# Designing an antibody Fv against acylphosphatase

The target is acylphosphatase from the Parcubacteria group: MERMFFRVIGLVQGVFFRESARTVAKSLGITGFVRNDADGSVVITAEGNGEALQKLEEWCKKGTEWSRVDRVESRKDTATGEFTGFEIR

The starting Fv, numbered sequentially along its heavy (H:) and light (L:) chains, is: VH: EVQLVESGGGLMRPGGSLKLSCAASGFTDSNSMESWVRQTPEKRLEWVAYILQRNGRTYYADTEKGRFTISRDNAKNTLYLQLSSLKIEDTAMYYCVRDDEDVPGLTYWGQGTSVTVSS VL: DIKMTQSPSSMYASLGERVTFTCKASQDIEFFLSWFQQRPGKSPKTLIYRSDDLADGVPSRFSGSGSGQDYSLTISSLEYEDMGVYFCLQFKKKQATFGGGTKLELK

The two are predicted to dock like this:
């Protein structure tokens, strides 16, 4: 089990990004959460297998039909196993 | 609790114009999607237009193609639909609908306001 | 545009019966599907969003399921107040589209 942090930068808030990310994460068996950050970005903490996390990152680069994703910053973190589902915060 | 109240409907001739209003109350989140959805006399539902509150971006159904304008007045928490160049096929009940930005499913519906276009 | 096909167009059912409505999309809509109920003379009311999440205040006898292009709404035990027309909606694309509806009548 691996853990990733993503910061999604662009026009990404108010465009259904968080709900869409949750839907994708759940379909991939990923746990964690997604939230809107005060700087206008969307941030994700995700735990799952490496292939699933890579697919979630690739989805984040595309976003929703309403969003414009300028870039995705990522960081690998130490997995904790603390999450039981994937939540919007 | 939450309320959406439409007004401004009426009987019009083809080519006329009309402005519909929807007053919202009881909502605490300013980051929503607000839509106009209409129901024809045949009972078919059609979305017409929507606006995303956070960024002000608007979207329109292809079938009205430039005849309608959606807007809002943030101070009055009121959504508008300006109907122009009205056609008989625009006859419908017009509903105001509001969704949370995380729940895009046309979650809260008003009571509707009736528009009849006839010659 | 994504075409939504509901079946059947109408049905008769008895009180207490399990009833299922179907909605088929012309392409994958990835769970971006809602169900609405419209009683005679009333505005539509949202029952289900995200294919299977109950809206607030909706009785637990309603459930949604499905994936990809094929979605269903089930009433586990029909009650008199459930009579009306049921619509589905996809919101996967910017042009949201409704199904044609299913009228549910008491047998």
């Amino acid at each position: 089990m691996e853990r990733m942090f993503f910061r999604v930068i662009g026009l990404v808030q108010g465009v259904f990004f968080r709900e869409s990310a949750r839907t994708v994460a759940k379909s991939l068996g990923i746990t964690g959460f997604v939230r809107n950050d005060a700087d206008g970005s969307v941030v994700i903490t995700a735990e799952g297998n490496g292939e699933a996390l890579q697919k979630l990152e690739e989805w984040c680069k595309k976003g929703t039909e309403w969003s414009r994703v300028d870039r995705v910053e990522s960081r690998k973190d130490t997995a904790t196993g603390e999450f039981t589902g994937f939540e919007i915060r | 609790e939450v309320q959406l109240v439409e007004s401004g409907g009426g009987l019009m001739r083809p080519g006329g114009s009309l402005k519909l209003s929807c007053a919202a109350s009881g909502f605490t989140d300013s980051n929503s999607m607000e839509s106009w959805v209409r129901q024809t006399p045949e009972k078919r539902l059609e979305w017409v237009a929507y606006i995303l509150q956070r960024n002000g971006r608007t979207y329109y159904a292809d079938t009205e193609k430039g005849r309608f304008t959606i807007s809002r007045d943030n101070a009055k928490n009121t959504l508008y639909l300006q109907l122009s160049s009205l056609k008989i096929e625009d006859t419908a009940m017009y509903y105001c609908v509001r969704d949370d930005e995380d729940v895009p499913g046309l979650t809260y519906w008003g009571q509707g306001t009736s528009v009849t276009v006839s010659s | 545009d994504i075409k939504m096909t509901q079946s059947p167009s109408s049905m008769y059912a008895s009180l207490g019966e399990r009833v299922t409505f179907t909605c088929k999309a012309s392409q994958d809509i990835e769970f971006f599907l809602s169900w609405f109920q419209q009683r005679p003379g009333k505005s539509p009311k949202t029952l289900i969003y995200r294919s299977d999440d109950l809206a607030d205040g909706v009785p637990s006898r309603f459930s949604g399921s499905g994936s990809g292009q094929d979605y269903s709404l089930t009433i586990s035990s029909l009650e008199y107040e459930d009579m009306g027309v049921y619509f589905c909606l996809q919101f996967k694309k910017k042009q949201a589209t409704f199904g044609g509806g299913t009228k549910l009548e008491l047998k």

All structures and binding outcomes here are computer predictions, not measurements.

## The heavy-chain loops and the light-chain margin

In simulations of the complex, the H:Y50L/H:N55L/H:P104V variant is predicted to bind about as favorably as the starting design, which remains the running best. H:L50 gives up tyrosine's hydrogen bond to target W66 (target residues carry no prefix). H:L55 brushes L11, Q13 and V15, while H:V104 rests against F16 and E19 as proline does. Losses and gains may be cancelling.

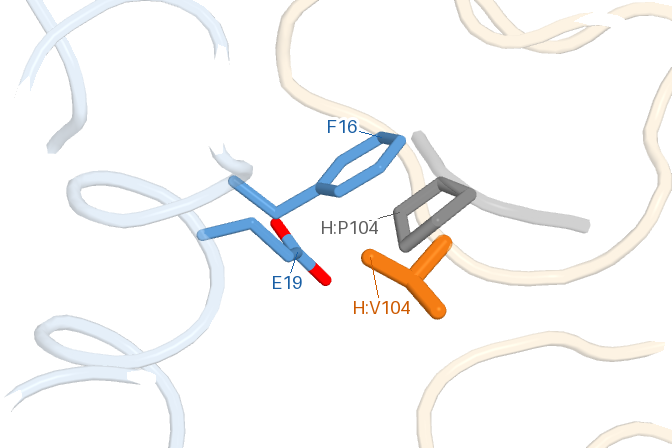
H:P104V beside F16 and E19, with the old side chain gray, the new one orange and target residues blue. Each close-up shows one of several predicted models, with close polar atoms joined by dashes; some don't hold up in repeat predictions, and the text doesn't count them.

L:A96M is predicted neither to help nor to hurt binding. Neither side chain keeps a steady hold on the target, so the extra bulk in CDR-L3 apparently adds little.

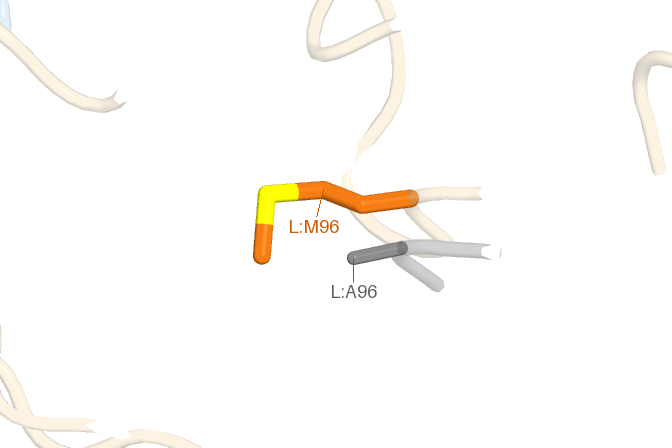
L:A96M, with no target residue close enough to draw.

The H:N31D variant is expected to bind better, and it becomes the running best. Asparagine makes no lasting contact, whereas aspartate grazes N36. A negative charge may suit the neighborhood of positively charged R18, though so light a touch does not establish the cause.

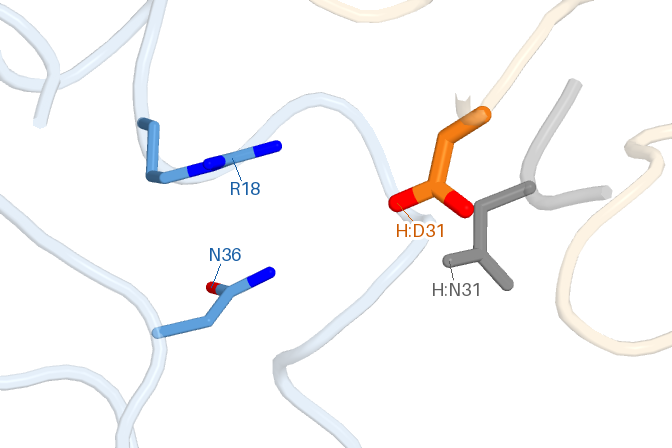
H:N31D with R18 and N36.

H:D31L/H:E101D disfavors binding in the model. Leucine removes the charge just introduced and loses the touch on N36. The shorter H:D101 still hydrogen-bonds to the backbone of G14, V15 and F16 and forms a salt bridge with R18, but it stops packing against F16. Either mutation could be responsible.

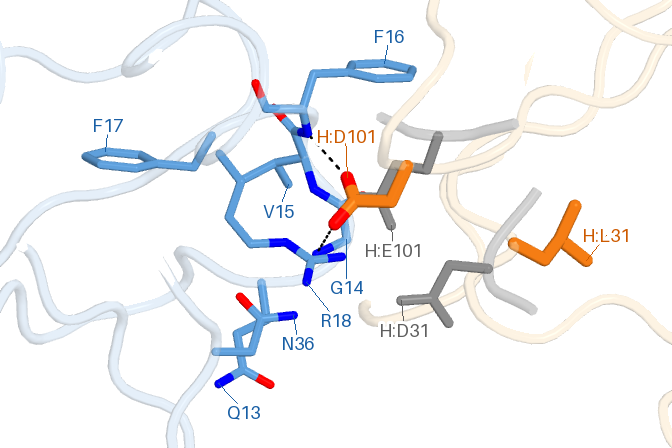
H:D31L/H:E101D with the Q13 to R18 stretch and N36.

With L:D53E in place, the binder is expected to match the running best. The charge is conserved, and neither acid steadily reaches the target. A new hydrogen bond from L:R50 to T23 brings no evident benefit.

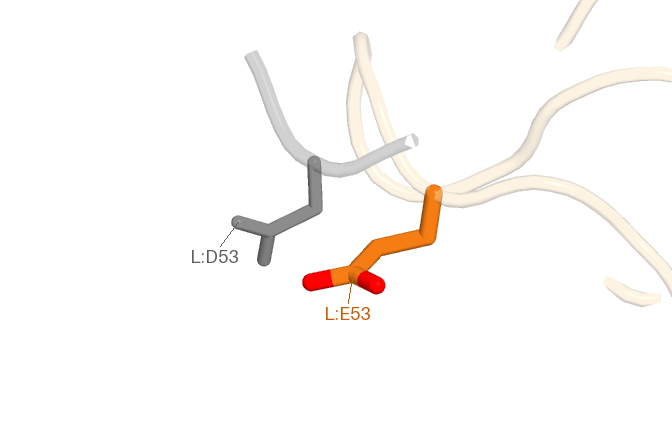
L:D53E, with no target residue near enough to show.

## The F16 contact and the light-chain loops

In simulations, the H:M33E variant is predicted to bind far less favorably than the running best. Methionine lies against F16, but with glutamate the model finds no reliable placement for the binder. The likely problem is burying a charge, which prefers water, against an aromatic ring.

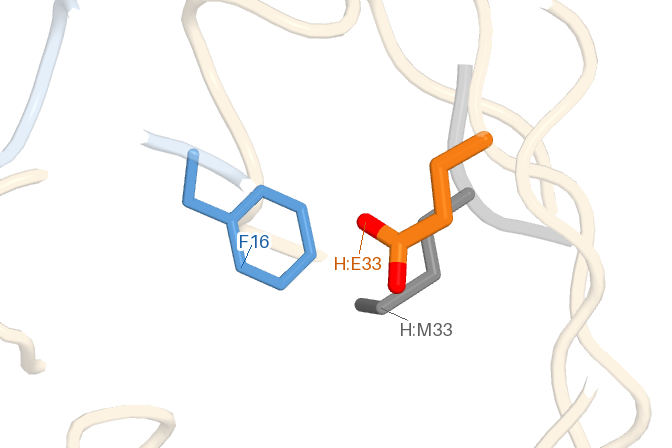
H:M33E beside F16.

H:V103E/L:S51I/L:D53E is predicted to help binding, and all three mutations join the running best. None of these positions holds a steady target contact before or after. Elsewhere, L:F31 settles against T23 and L:K94 loses a backbone hydrogen bond to E65. The contacts do not explain the gain, although L:D53E, neutral alone, is unlikely to be its sole source.

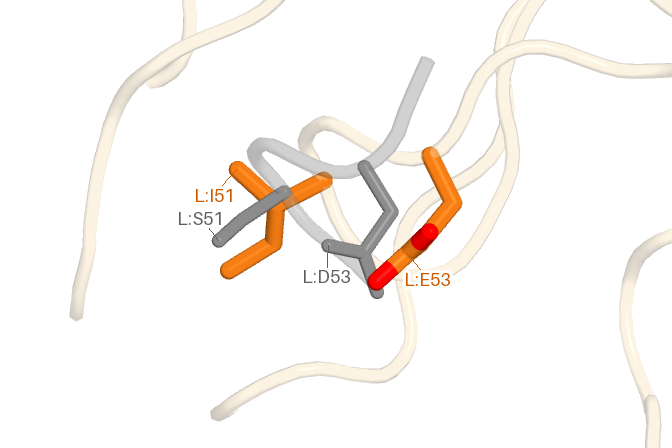
L:S51I and L:D53E, with no target residue within drawing range.

The L:F31Y/L:F32W variant is predicted to bind better, and it is carried forward. Tyrosine keeps the packing on T23, and its hydroxyl adds a hydrogen bond to S20. Phenylalanine at L:32 only skims S20, while the larger tryptophan packs against W66. Both new contacts are plausible contributors.

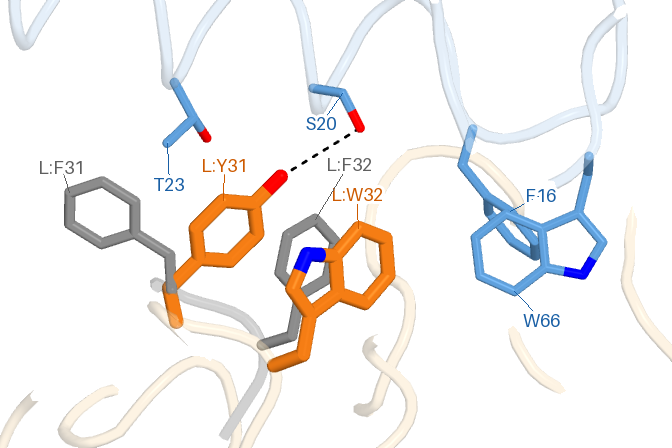
L:F31Y/L:F32W with F16, S20, T23 and W66.

## Around F16 and W66

H:M33L/H:Y50M is computed to disfavor binding. Leucine still meets F16, but H:M50 cannot replace tyrosine's hydrogen bond to W66, and neighboring H:L52 loses both target rings. Since the earlier variant containing H:Y50L tolerates losing that bond, the disturbed packing may matter more.

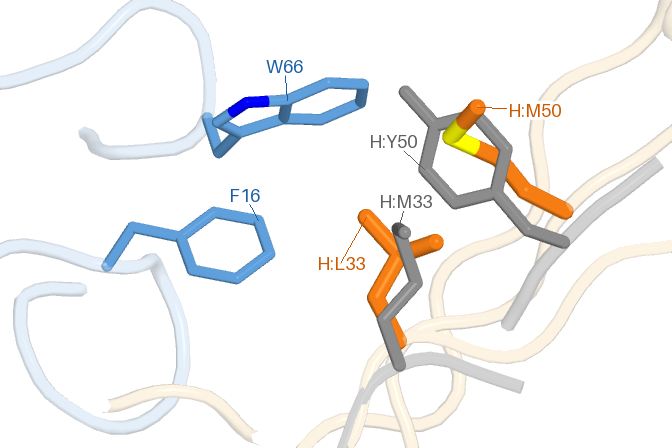
H:M33L/H:Y50M with F16 and W66.

With H:Y50P/L:Y31D in place, the binder is predicted to fall far behind the running best. Proline loses contact with W66 and may distort its strand, and H:L52 again leaves both rings. L:D31 drops the S20 hydrogen bond and hardly reaches T23. Both chains lose contacts, so the damage cannot be assigned to one.

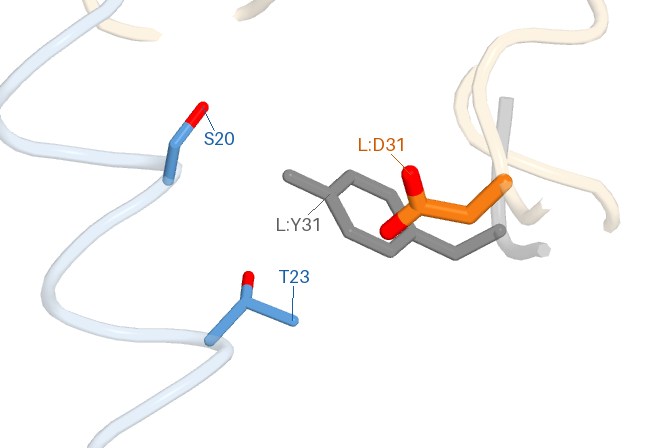
L:Y31D with S20 and T23.

In simulations, the H:D99M/L:Q95T variant is predicted to bind about as favorably as the running best, which is retained. Methionine reaches F16 where aspartate does not, while L:95 stays clear of the target. H:E103 gains a salt bridge with R22, but H:P104 leaves F16 and L:Y31 loses its bond to S20. This looks like an even trade.

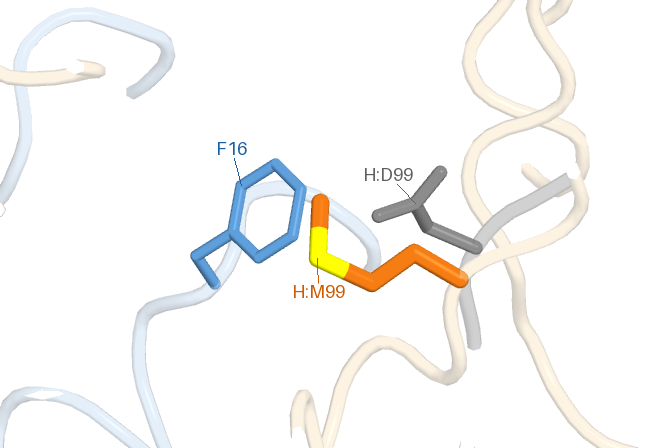
H:D99M beside F16.

H:L52T/H:R57G/L:F91Y is predicted to hurt binding badly. The smaller, more polar threonine leaves F16 and W66 and only brushes G14 and V15, while glycine gives up arginine's packing on L11. L:Y91 exchanges packing on both rings for a backbone hydrogen bond with W66. Together, the mutations strip away much nonpolar contact, the likely cost.

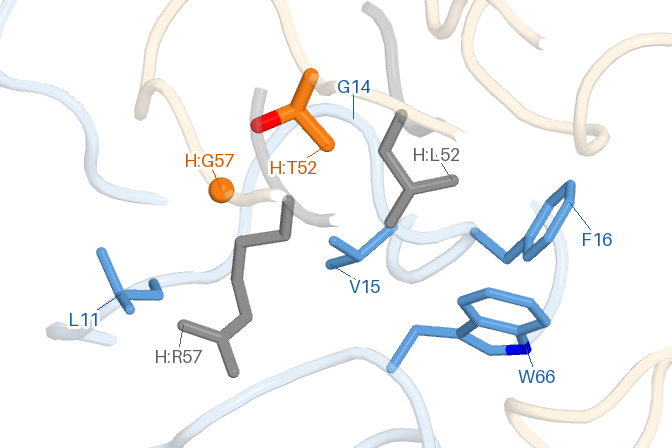
H:L52T/H:R57G with L11, G14, V15, F16 and W66.

## CDR-H2 and the target helix

The H:N55G/L:Y31F/L:A96L variant is expected to bind worse. Glycine loses light touches on L11, Q13 and V15, and L:96 remains out of contact. L:F31 packs on S20 and T23 but has no hydroxyl for hydrogen bonding. H:L52 and H:E101 also lose their hold on F16, so the trouble may extend beyond the mutated sites.

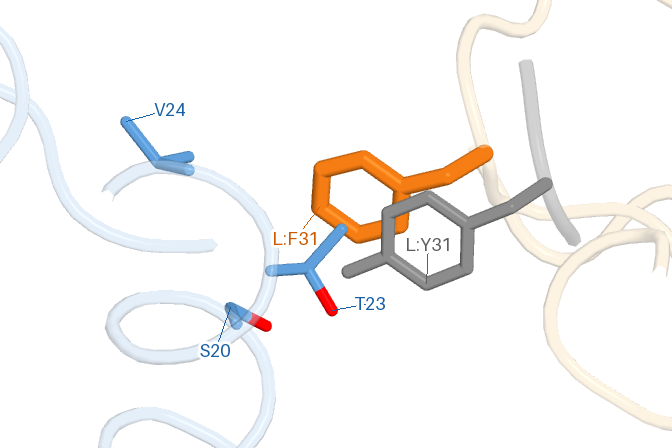
L:Y31F with S20, T23 and V24.

H:R54G/L:R50L strongly disfavors binding in the model. H:G54 loses the hydrogen bond to Q13 and the packing on Q13 and G14. L:L50 still packs on E19 but cannot form arginine's salt bridge. Any relief from removing a positive charge near R22 seems outweighed, though the two arginines' contributions cannot be separated.

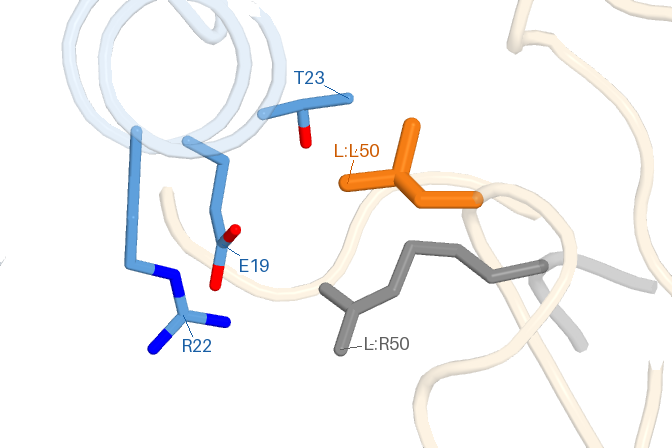
L:R50L with E19, R22 and T23.

With H:L52G in place, the binder is expected to underperform the running best. Without a side chain, this position loses both F16 and W66, and the hydrogen bonds from H:Y50 to W66 and H:R54 to Q13 also vanish. This single mutation suggests that leucine both covers the rings and steadies its neighbors.

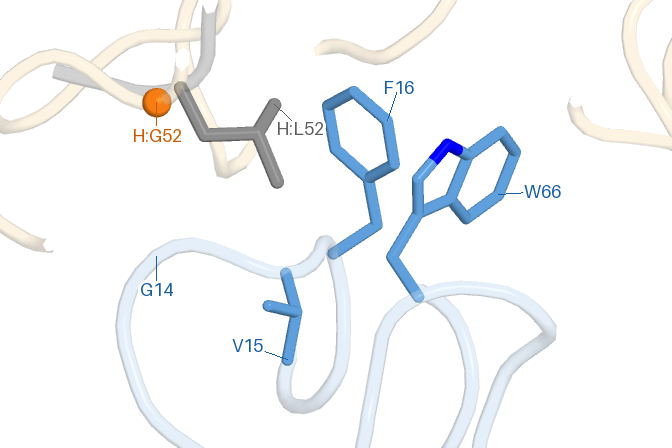
H:L52G with G14, V15, F16 and W66.

In simulations, the H:M33W/H:Q53N/L:Y31F variant is predicted to bind less favorably than the running best. Tryptophan keeps F16, reaches W66 and hydrogen-bonds to the G14 backbone, yet L:F91 loses both rings, perhaps through crowding. H:53 stays off the target, and L:F31 again gives up the S20 hydrogen bond. More contact at one position need not improve the whole interface.

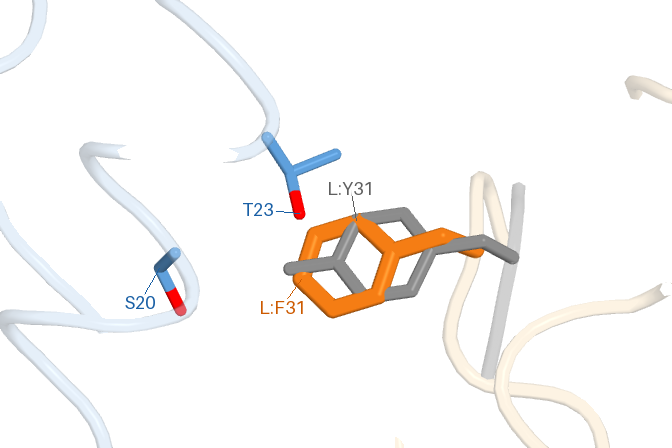
L:Y31F with S20 and T23.

## CDR-L3

L:F91M is predicted neither to help nor to hurt binding, so phenylalanine stays. Its ring packs on F16 and W66, whereas methionine only grazes W66. That packing appears dispensable when the other residues around the rings are intact.

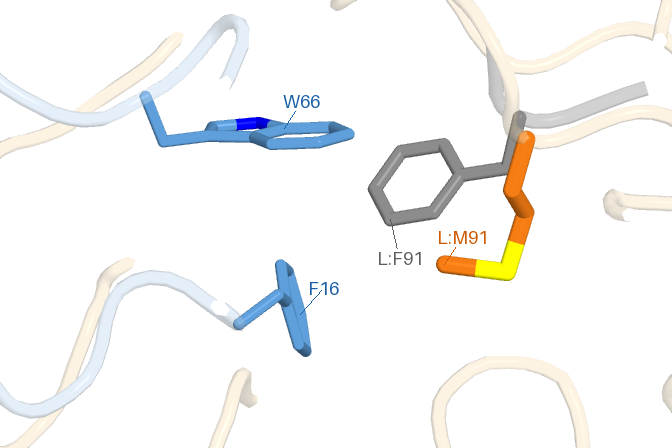
L:F91M with F16 and W66.

The L:K92Y variant is expected to bind worse. Lysine lightly touches E65 and W66, while tyrosine makes no steady contact. Losing a positive charge near E65 may contribute, as may a shift across the interface, where H:E101 loses its backbone hydrogen bond to F16 and H:D102 leaves I88.

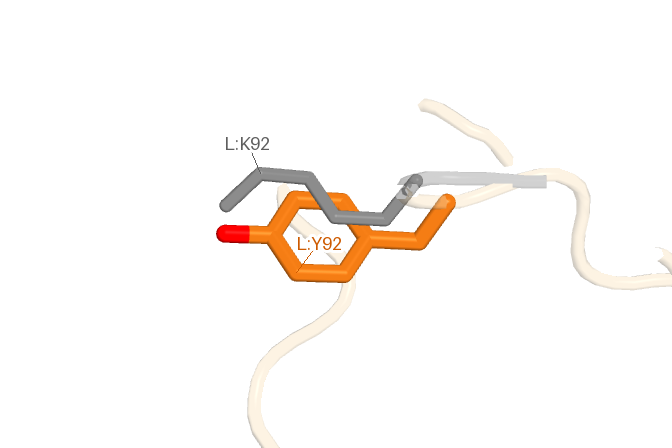
L:K92Y, with no target residue close enough to appear.

## The complete interface

The best design overall carries H:N31D/H:V103E/L:F31Y/L:F32W/L:S51I/L:D53E. It is predicted to bind far better than the starting Fv, with a confidently modelled interface.

Its sequence is: VH: EVQLVESGGGLMRPGGSLKLSCAASGFTDSDSMESWVRQTPEKRLEWVAYILQRNGRTYYADTEKGRFTISRDNAKNTLYLQLSSLKIEDTAMYYCVRDDEDEPGLTYWGQGTSVTVSS VL: DIKMTQSPSSMYASLGERVTFTCKASQDIEYWLSWFQQRPGKSPKTLIYRIDELADGVPSRFSGSGSGQDYSLTISSLEYEDMGVYFCLQFKKKQATFGGGTKLELK

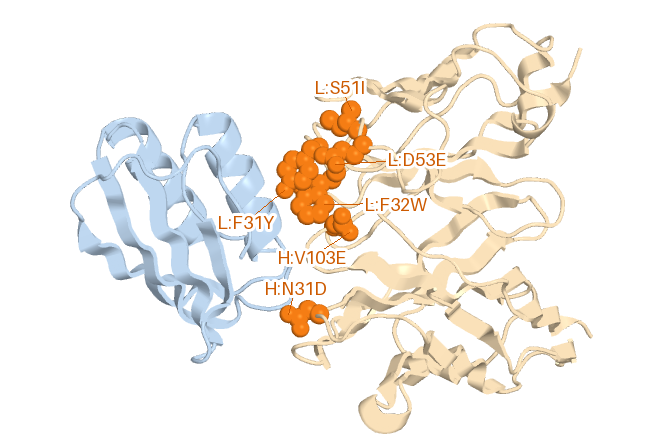
The final complex, with the target pale blue, the binder pale orange and side chains that differ from the start as orange spheres.

The predictions favor nonpolar cover for F16 and W66. The clearest evidence is for methionine at H:33 and leucine at H:52, supported by aromatic rings at H:Y50, H:Y59 and L:W32. L:91 accepts either phenylalanine or methionine.

Around that center, the modelled interface pairs polar groups. H:E101 hydrogen-bonds to the backbone from G14 to F16 and joins H:D102 in salt bridges with R18, and aspartate is preferred at H:31, beside G14. H:R54 bonds to Q13, L:R50 pairs with E19, and L:Y31 meets S20 and T23. Lysines from L:92 to L:94 suit the area around E65. Several of these residues are changed only in combination or not at all, so their individual worth is uncertain.

The predictions argue against a charge at H:33, a small residue at H:52, a bulky ring in place of L:K92, and removing the arginines at H:54 and L:50 together. They favor additions that leave the packing around F16 and W66 intact.